Design review of a minibinder against a flagellar hook-basal body complex protein

The target was a flagellar hook-basal body complex protein from Betaproteobacteria, possibly a single domain of it. The site under review was a largely helical surface formed by two stretches far apart in the sequence, with many methionines alongside polar and charged side chains. The binder was a 74-residue minibinder with three helices.

Target sequence: MPNALATAAVSMQNDMRYMQTVAQNMANIATPGYKRAIPVAQAFDAALMAAAPGPQQATPGAVPELPQPPVSSVPDLSAGAVKQTGRLWDLAITGDGYFELATPEGPAYTRAGDFRLDGQGRLVSQHGYPVQGLDGPLQLNGSAAVAIGHDGRITQDGAAVGQIKLVRFADTRALHKNGAGLLQGAEGTPDPRPELQSGYLENSNVSPLREMVAMMETTRRFEAAQKLYQGYDEALGSAIQKLGQF

Starting binder sequence: DDDDDDDDEDFREIARRVKKRLGDEAAKAYKQMRRIVKKFKRMMKRGQTDIDDDFRADLKELIRLLRKALRSLR

The predicted pose of the binder on its target:
């Protein structure tokens, strides 16, 4: 009986965590380059719990059981749809690379190509992080005409300014989203064949319908767990009342 | 059609029991989840495929409420 109450309460908490991920995804449907967060159980939490001291004994020959971990998330790195915007500093990557940004926590990576020039002529993300070229941050002359090649080379009035750095990763499983929604956790290598388009922008890869179905299912699961909790709580209360009548 | 009001009655009862079991913040988060589901059902009936700024604001509020509720349950 007490284990069933604890299981129902943990299930409700996990549904709220799942809902937080779904709501985050839906709020970012129009966010350029946004990568959907996938709620997943983590084997790390299960391994950590298995290593904890305890009276538990493993059954010989059994497949290792993973405890029910708290819900966590990993990014879905599939490409979003590309749209034409006509804006010079909207850049869409057509290959597998990522833009590199300089942040206070170190290099971070994104498919979001909605860049701007800051007041000093540096190419920055919408949050002000410098966009990296192959030789460091990209500095432009504010009023000179700009051309951006499909390989990320930038010229102003025919003079080379630099080349936008695209980075590839051999293994993307170490990548995670930071607090600003940028990818971190691995170092990549410069893309030997960078491909991008100026005047285009990669959209979010979130499907609104999929996320709303998940939200509705999660809400119903939460309600079912509450009803189960209520049933066990009422049974326990009745037993305590009978014992207290002495 | 006639059953829509029955869903509202169950929602209020569930919200009250969620408040009793998990606290006021969890109940607020559940109420917001239901508000969003109801809005989305209306959007589907109208054939609306776009998420407007009002709906996005409701999602941001849900994220805030869920964060508070989960923190309060630690």
């Amino acid at each position: 009986m007490p284990n069933a109450l604890a299981t129902a309460a943990v299930s409700m908490q996990n549904d709220m965590r799942y809902m937080q991920t779904v709501a985050q995804n839906m709020a970012n449907i129009a966010t350029p380059g946004y990568k959907r967060a996938i709620p997943v159980a983590q084997a790390f939490d299960a391994a950590l719990m298995a290593a904890a001291p305890g009276p538990q004994q493993a059954t010989p020959g059994a497949v290792p059981e993973l405890p029910q971990p708290p819900v966590s998330s990993v990014p879905d790195l599939s490409a979003g749809a590309v749209k034409q915007t006509g804006r010079l500093w909207d850049l869409a990557i057509t290959g597998d690379g990522y833009f590199e940004l300089a942040t206070p926590e170190g290099p971070a990576y994104t498919r979001a190509g909605d860049f701007r020039l800051d007041g000093q002529g540096r190419l920055v993300s919408q949050h002000g992080y410098p966009v990296q070229g192959l030789d460091g941050p990209l500095q432009l002359n504010g009023s000179a005409a700009v051309a951006i090649g499909h390989d990320g080379r930038i010229t102003q009035d025919g003079a080379a300014v630099g080349q936008i750095k695209l980075v590839r990763f051999a293994d993307t499983r170490a990548l995670h989203k930071n607090g600003a929604g940028l990818l971190q956790g691995a170092e990549g290598t410069p893309d030997p064949r960078p491909e991008l388009q100026s005047g285009y922008l990669e959209n979010s890869n979130v499907s609104p319908l999929r996320e709303m179905v998940a939200m509705m299912e999660t809400t119903r699961r939460f309600e079912a767990a509450q009803k189960l909790y209520q049933g066990y709580d009422e049974a326990l209360g009745s037993a305590i009342q009978k014992l207290g009548q002495f | 059609d006639d059953d829509d009001d029955d869903d509202d009655e169950d929602f209020r009862e569930i919200a009250r029991r969620v408040k009793k079991r998990l606290g006021d913040e969890a109940a607020k988060a559940y109420k917001q989840m239901r508000r969003i589901v109801k809005k989305f059902k209306r959007m589907m009936k109208r054939g609306q495929t776009d998420i407007d700024d009002d709906f996005r604001a409701d999602l941001k509020e849900l994220i805030r409420l869920l964060r508070k509720a989960l923190r309060s349950l630690r």

Every structure and binding outcome described here came from computation, and none was measured. Each mutant was made from the current lead and compared with it, and all substitutions were in the binder. The first lead was the starting design, which could not be placed on the target with confidence.

Introducing Leu62Tyr in helix 3 was predicted to lower binding to the target. It exchanged an aliphatic side chain for a larger aromatic one with a hydroxyl group. Neither version had a dependable pose, so no contact could explain the decline, and the starting design remained the lead.

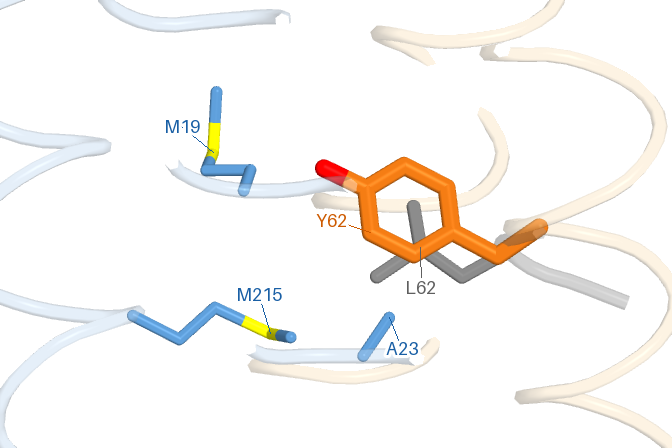
Leu62Tyr near target Met19, Ala23 and Met215, with the old side chain in gray, the new one in orange and target residues in blue. Dashes in these pictures mark polar contacts in a single prediction; the text follows the consensus of the predictions, so the two can differ.

After Leu22Val in helix 1 and Ile36Tyr in helix 2, the predicted affinity was lower. One hydrophobic side chain shrank while the other became a bulky aromatic. The placement was still uncertain, and the loss could not be assigned to either substitution. Both were dropped.

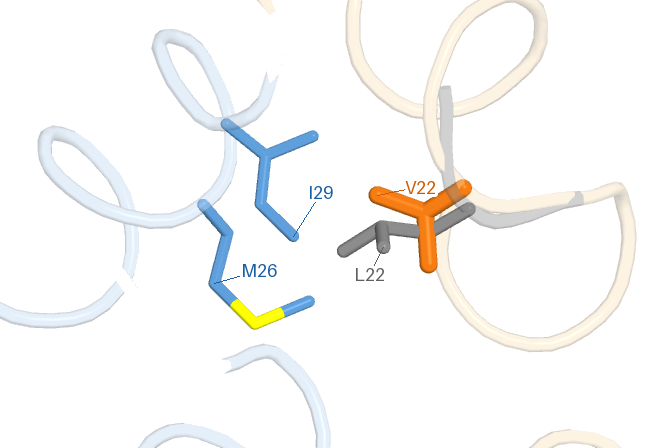
Leu22Val near target Met26 and Ile29, with the old binder laid onto the new pose.

For modelled binding, the pairing of Arg21Asn in helix 1 with Leu59Ala in helix 3 was detrimental. This mutant gave up a positive charge and some hydrophobic bulk. It too lacked a reliable binding mode, leaving the result unexplained and the lead unchanged.

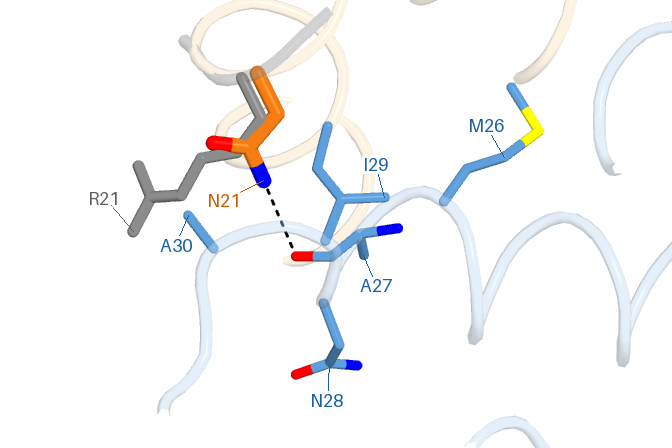
Arg21Asn near target Met26, Ala27, Asn28, Ile29 and Ala30, with the old binder laid onto the new pose.

Once the binder acquired Arg21His and, near the end of helix 3, Leu73Ile, the complex was expected to be less stable. Histidine is shorter than arginine and mostly uncharged, while isoleucine branches closer to the backbone than leucine. There were no trustworthy contacts to show which mattered, and neither was kept.

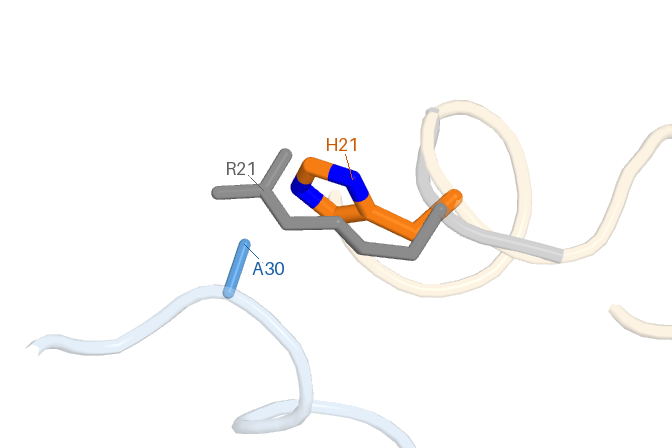
Arg21His near target Ala30, with the old binder laid onto the new pose.

With Arg17Gln in helix 1, the binder was predicted to grip the target far better. A credible pose appeared, in which the new glutamine lay against the target's Gln226 and Gln230. A shorter, neutral amide may have suited this polar patch better than a long cation, although the arginine had no settled contacts for comparison. Because this was a lone substitution, the gain could be credited to it, and the mutant became the current lead.

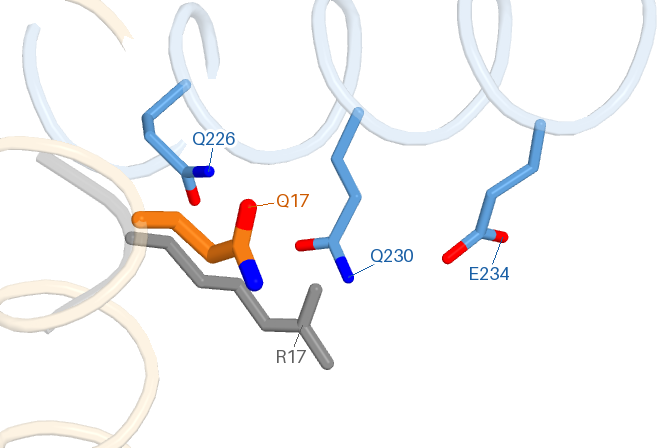
Arg17Gln with target Gln226, Gln230 and Glu234.

Per the model, Asp6Leu in helix 1 together with Ile51Phe, in the loop before helix 3, probably impaired recognition of the target. Position 6 made no lasting target contact in either form. Binder Ile51 had rested on the target's Ile29, and the phenylalanine added target Met26. Elsewhere, binder Leu22 reached target Phe222 and binder Leu62 reached target Ala23. These additions did not explain a decline. Placing an exposed leucine in the acidic N-terminal stretch may have been costly, but that was not tested alone. The pair was rejected.

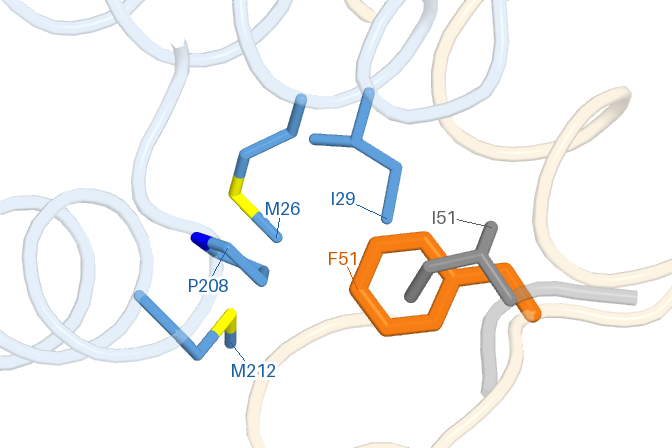
Ile51Phe with target Met26, Ile29, Pro208 and Met212.

Introducing Arg56Ile and Ile63Ala, both in helix 3, was predicted to raise binding by a large margin. Binder Arg56 had only grazed the target's Ala27, whereas isoleucine packed against it, a sensible match for a small nonpolar residue. Binder Ile63 had pressed on target Ala23 and Gln24, and the alanine merely brushed these and Gln20.

The effects spread beyond the two positions. Binder Leu22, Ile36 and Ile51 picked up target Phe222, Met212 and Pro208, respectively, while binder Leu59 lost target Ala23. Less bulk at 63 and a hydrophobic anchor at 56 may have let the bundle seat better, though their contributions could not be separated. Both joined Gln17 in the current lead.

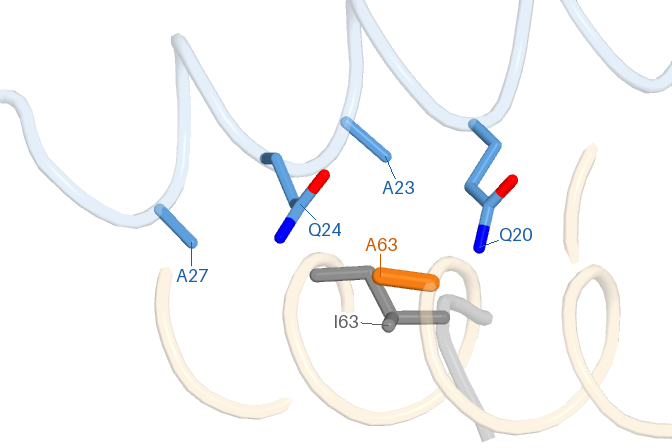
Ile63Ala with target Gln20, Ala23, Gln24 and Ala27.

After Leu62Val and the C-terminal Arg74Trp, the computed affinity was far lower. Binder Leu62 had spanned the target's Met19, Ala23 and Met215, but the shorter valine reached only Ala23. The tryptophan lay on target Gln13, where the arginine had just skimmed target Gln68. Binder Met33 gained target Met215, and binder Ile51 lost target Pro208. Underfilling the space between two methionines was a plausible cause, but the tryptophan could have shared the blame. Neither was retained.

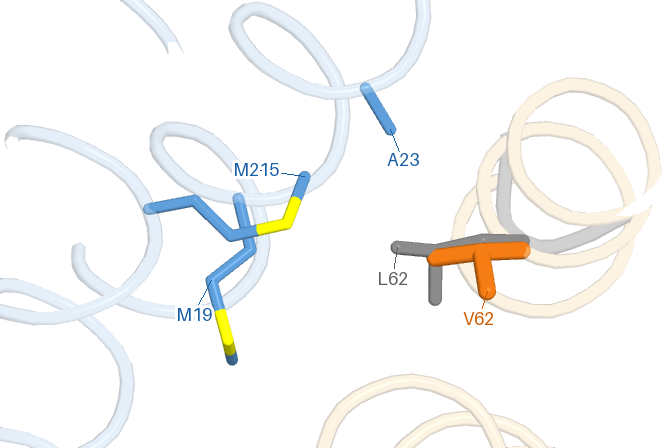
Leu62Val with target Met19, Ala23 and Met215.

For predicted binding, Val18Ile in helix 1 was detrimental. Both side chains sat against the target's Phe222, so the contacts offered no clear explanation. The extra carbon found no new partner and may have crowded a spot that valine already filled. The lead kept Val18.

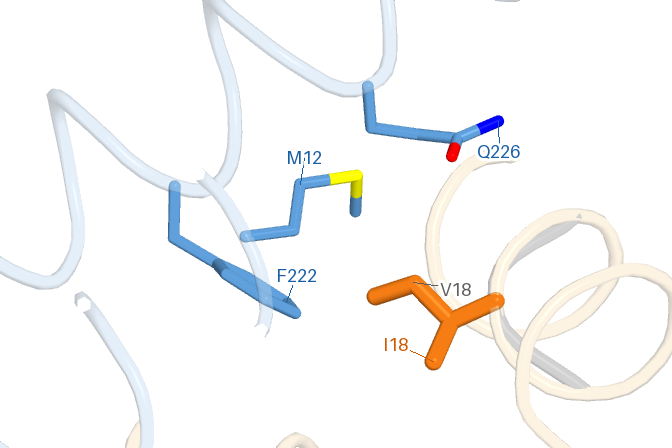
Val18Ile with target Met12, Phe222 and Gln226.

When the binder acquired Ile51Phe and Leu59Ala together, the modelled complex was more stable. Binder Ile51 had been leaning on the target's Pro208, while the phenylalanine spread across target Met26, Ile29, Pro208, Leu209 and Met212, a nonpolar patch well suited to a broad ring. Alanine at 59 preserved the leucine's contacts with target Met26 and Ala27. Binder Phe40 also gained target Met216, and binder Ala63 settled onto target Ala23.

Both substitutions had earlier appeared in losing mutants, with different partners and on different leads. The smaller residue at 59 may have made room for the ring, or the intervening changes in helix 3 may have prepared the fit. The two were carried forward together into the current lead.

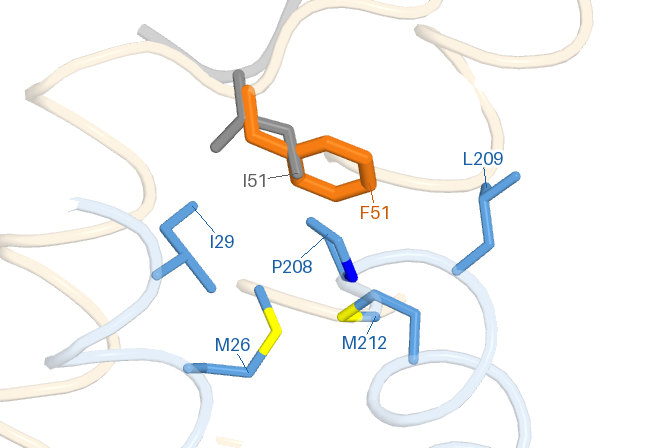
Ile51Phe with target Met26, Ile29, Pro208, Leu209 and Met212.

With Arg21His alone, the binder was expected to grip the target about as well as before. Binder Arg21 had packed against the target's Tyr229, hydrogen-bonded to it and formed a salt bridge with target Asp233. Histidine kept only the packing. The polar bonds apparently added little on this lead, perhaps because water competes for such groups at an interface edge. The arginine stayed.

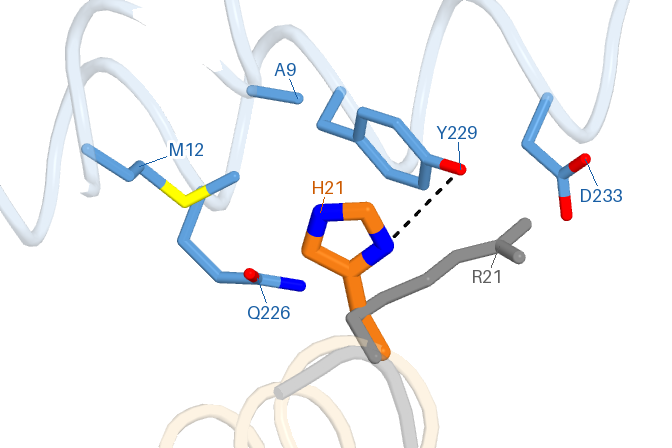
Arg21His with target Ala9, Met12, Gln226, Tyr229 and Asp233.

Per the model, Asp54Glu in helix 3 probably left recognition intact. Neither residue engaged the target consistently, and the substitution lengthened the side chain without changing its charge. It was not adopted.

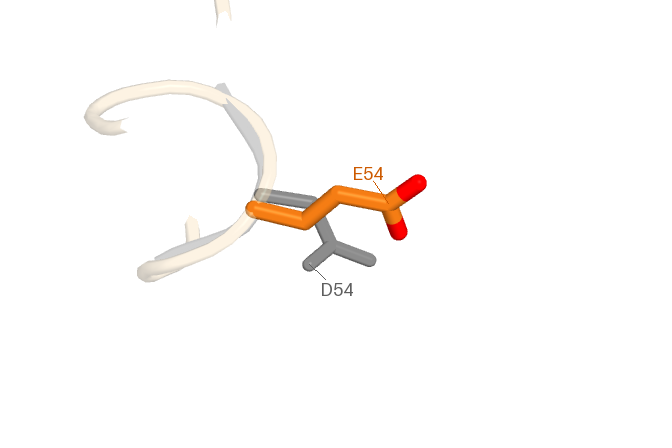
Asp54Glu, with no target residue close enough to be drawn.

Introducing Arg21His along with Lys41Arg in helix 2 was predicted to leave binding about the same. The histidine again held onto target Tyr229 without the hydrogen bond or salt bridge. Binder Lys41 had been in faint contact with target Met216, and its replacement came close to the like charge of target Arg220. Any repulsion was evidently too mild to show, and the lead was unchanged.

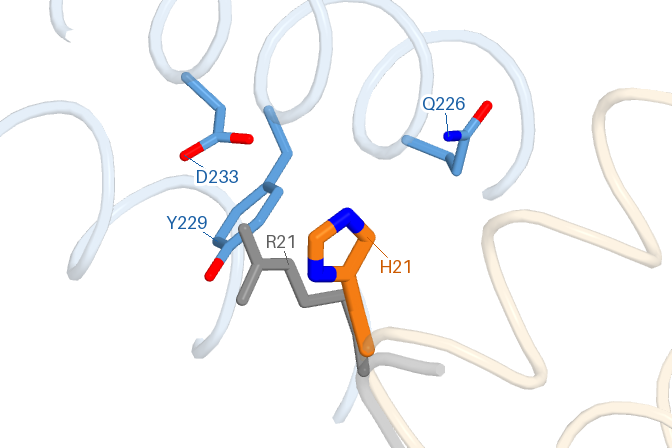
Arg21His with target Gln226, Tyr229 and Asp233.

After Phe40Ala in helix 2, the predicted affinity was about the same. The ring had covered the target's Leu209, Met212 and Met216, and alanine kept only Met212. Binder Ile36, Phe51 and Leu62 also lost target Met212, Leu209 and Met215, respectively. In exchange, binder Met33 gained target Thr219 and Phe222, and binder Val37 gained target Thr219. This repacking may have offset the missing ring, helped by the flexibility of the methionine-rich surface. The lead retained Phe40.

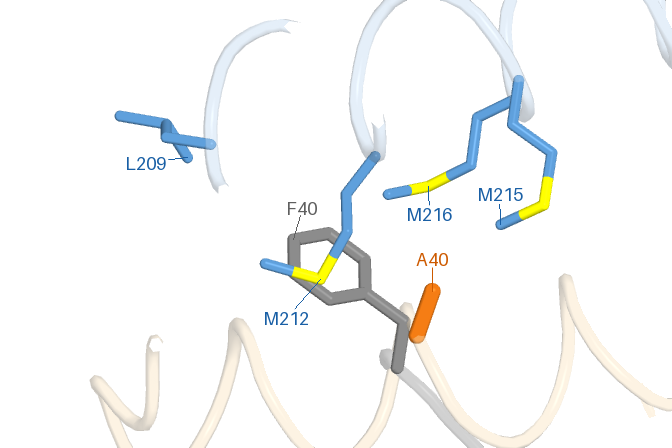
Phe40Ala with target Leu209, Met212, Met215 and Met216.

For computed binding, Ile36Val in helix 2 combined with Lys60Arg in helix 3 was neutral. Valine maintained the isoleucine's packing on target Met212 and Met215. Arginine lay on target Ala27 as the lysine had, and added a hydrogen bond to its backbone. Meanwhile, binder Phe51 lost target Met212 and binder Leu62 lost target Met19. Small gains and losses may have cancelled, and neither substitution was taken up.

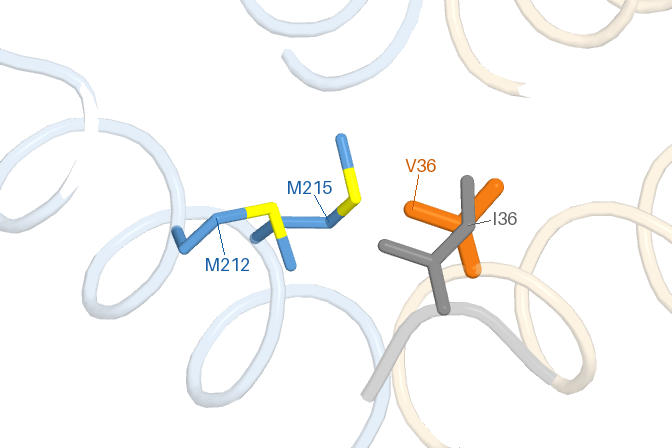
Ile36Val with target Met212 and Met215.

When the binder acquired Arg74Gln, the complex was expected to be as stable as before. On this lead, neither side chain at the C terminus had a persistent partner on the target, so the charge there appeared dispensable. The lead stood.

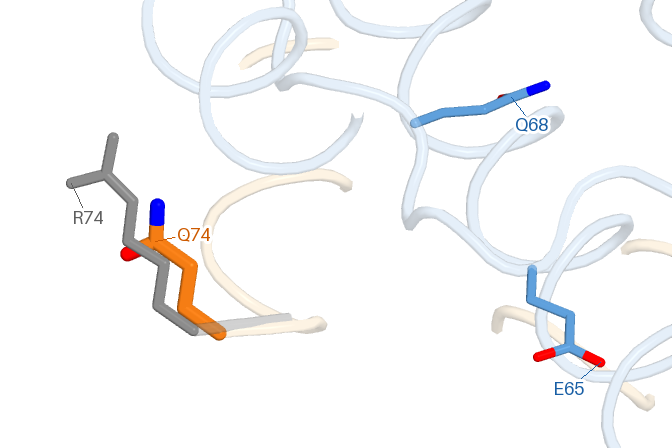
Arg74Gln with target Glu65 and Gln68.

With Arg21His and Lys60Arg together, the binder's predicted grip was about the same. Histidine once more retained only the packing on target Tyr229. This time binder Arg60 made just glancing contact with target Ala27, where the lysine had packed, suggesting that its earlier backbone hydrogen bond was not a dependable feature. The pair was set aside.

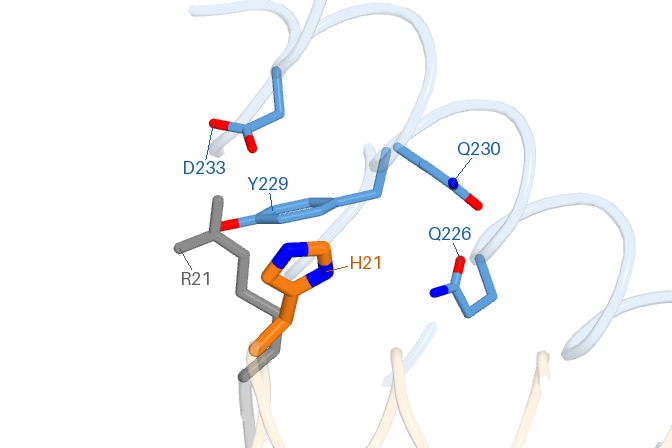
Arg21His with target Gln226, Tyr229, Gln230 and Asp233.

The best design overall carried Arg17Gln, Ile51Phe, Arg56Ile, Leu59Ala and Ile63Ala. It had a confidently modelled interface and was predicted to bind far better than the starting design.

Final binder sequence: DDDDDDDDEDFREIARQVKKRLGDEAAKAYKQMRRIVKKFKRMMKRGQTDFDDDFIADAKELARLLRKALRSLR

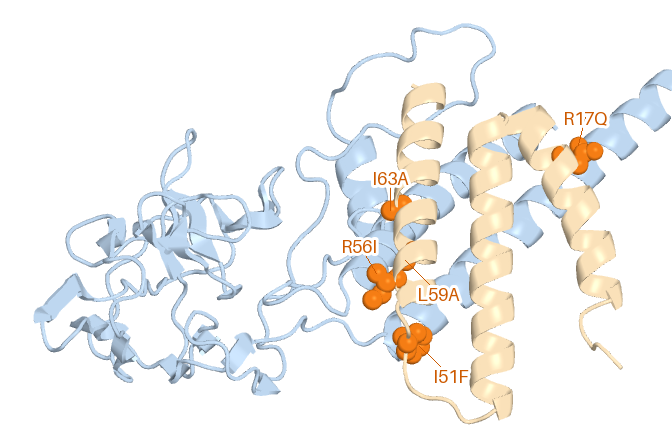
The whole final complex, with the target in pale blue, the binder in pale orange and the side chains that differ from the start as orange spheres.

The predictions favored a broad hydrophobic face over the target's methionines. Binder Met33, Ile36, Val37, Phe40 and Met44 together covered target Met19, Leu209, Met212, Met215 and Met216. Binder Leu62 bridged target Met19 and Met215, and binder Leu66, Leu70 and Leu73 lined target Met16 and its neighbors. Near target Ala23 through Ile29, the preferred combination was an aromatic ring at binder position 51, a branched hydrophobe at 56 and alanines at 59 and 63, although these were adopted only in pairs.

On helix 1, the predictions favored neutral glutamine at 17 against target Gln226 and Gln230, and a compact valine at 18 against target Phe222, which binder Leu22 and Tyr30 also touched. Binder Asp10 paired with target Lys227, and binder Tyr30 and Arg34 bonded to target Glu223, but none of these three binder residues was varied. Positions 21, 36, 40, 41, 54, 60 and 74 tolerated particular substitutions without a predicted gain. The changes to avoid were arginine at 17, isoleucine at 18 and, less certainly, replacing Leu62, since tyrosine there fared worse on the starting design and valine fared far worse in company with Trp74.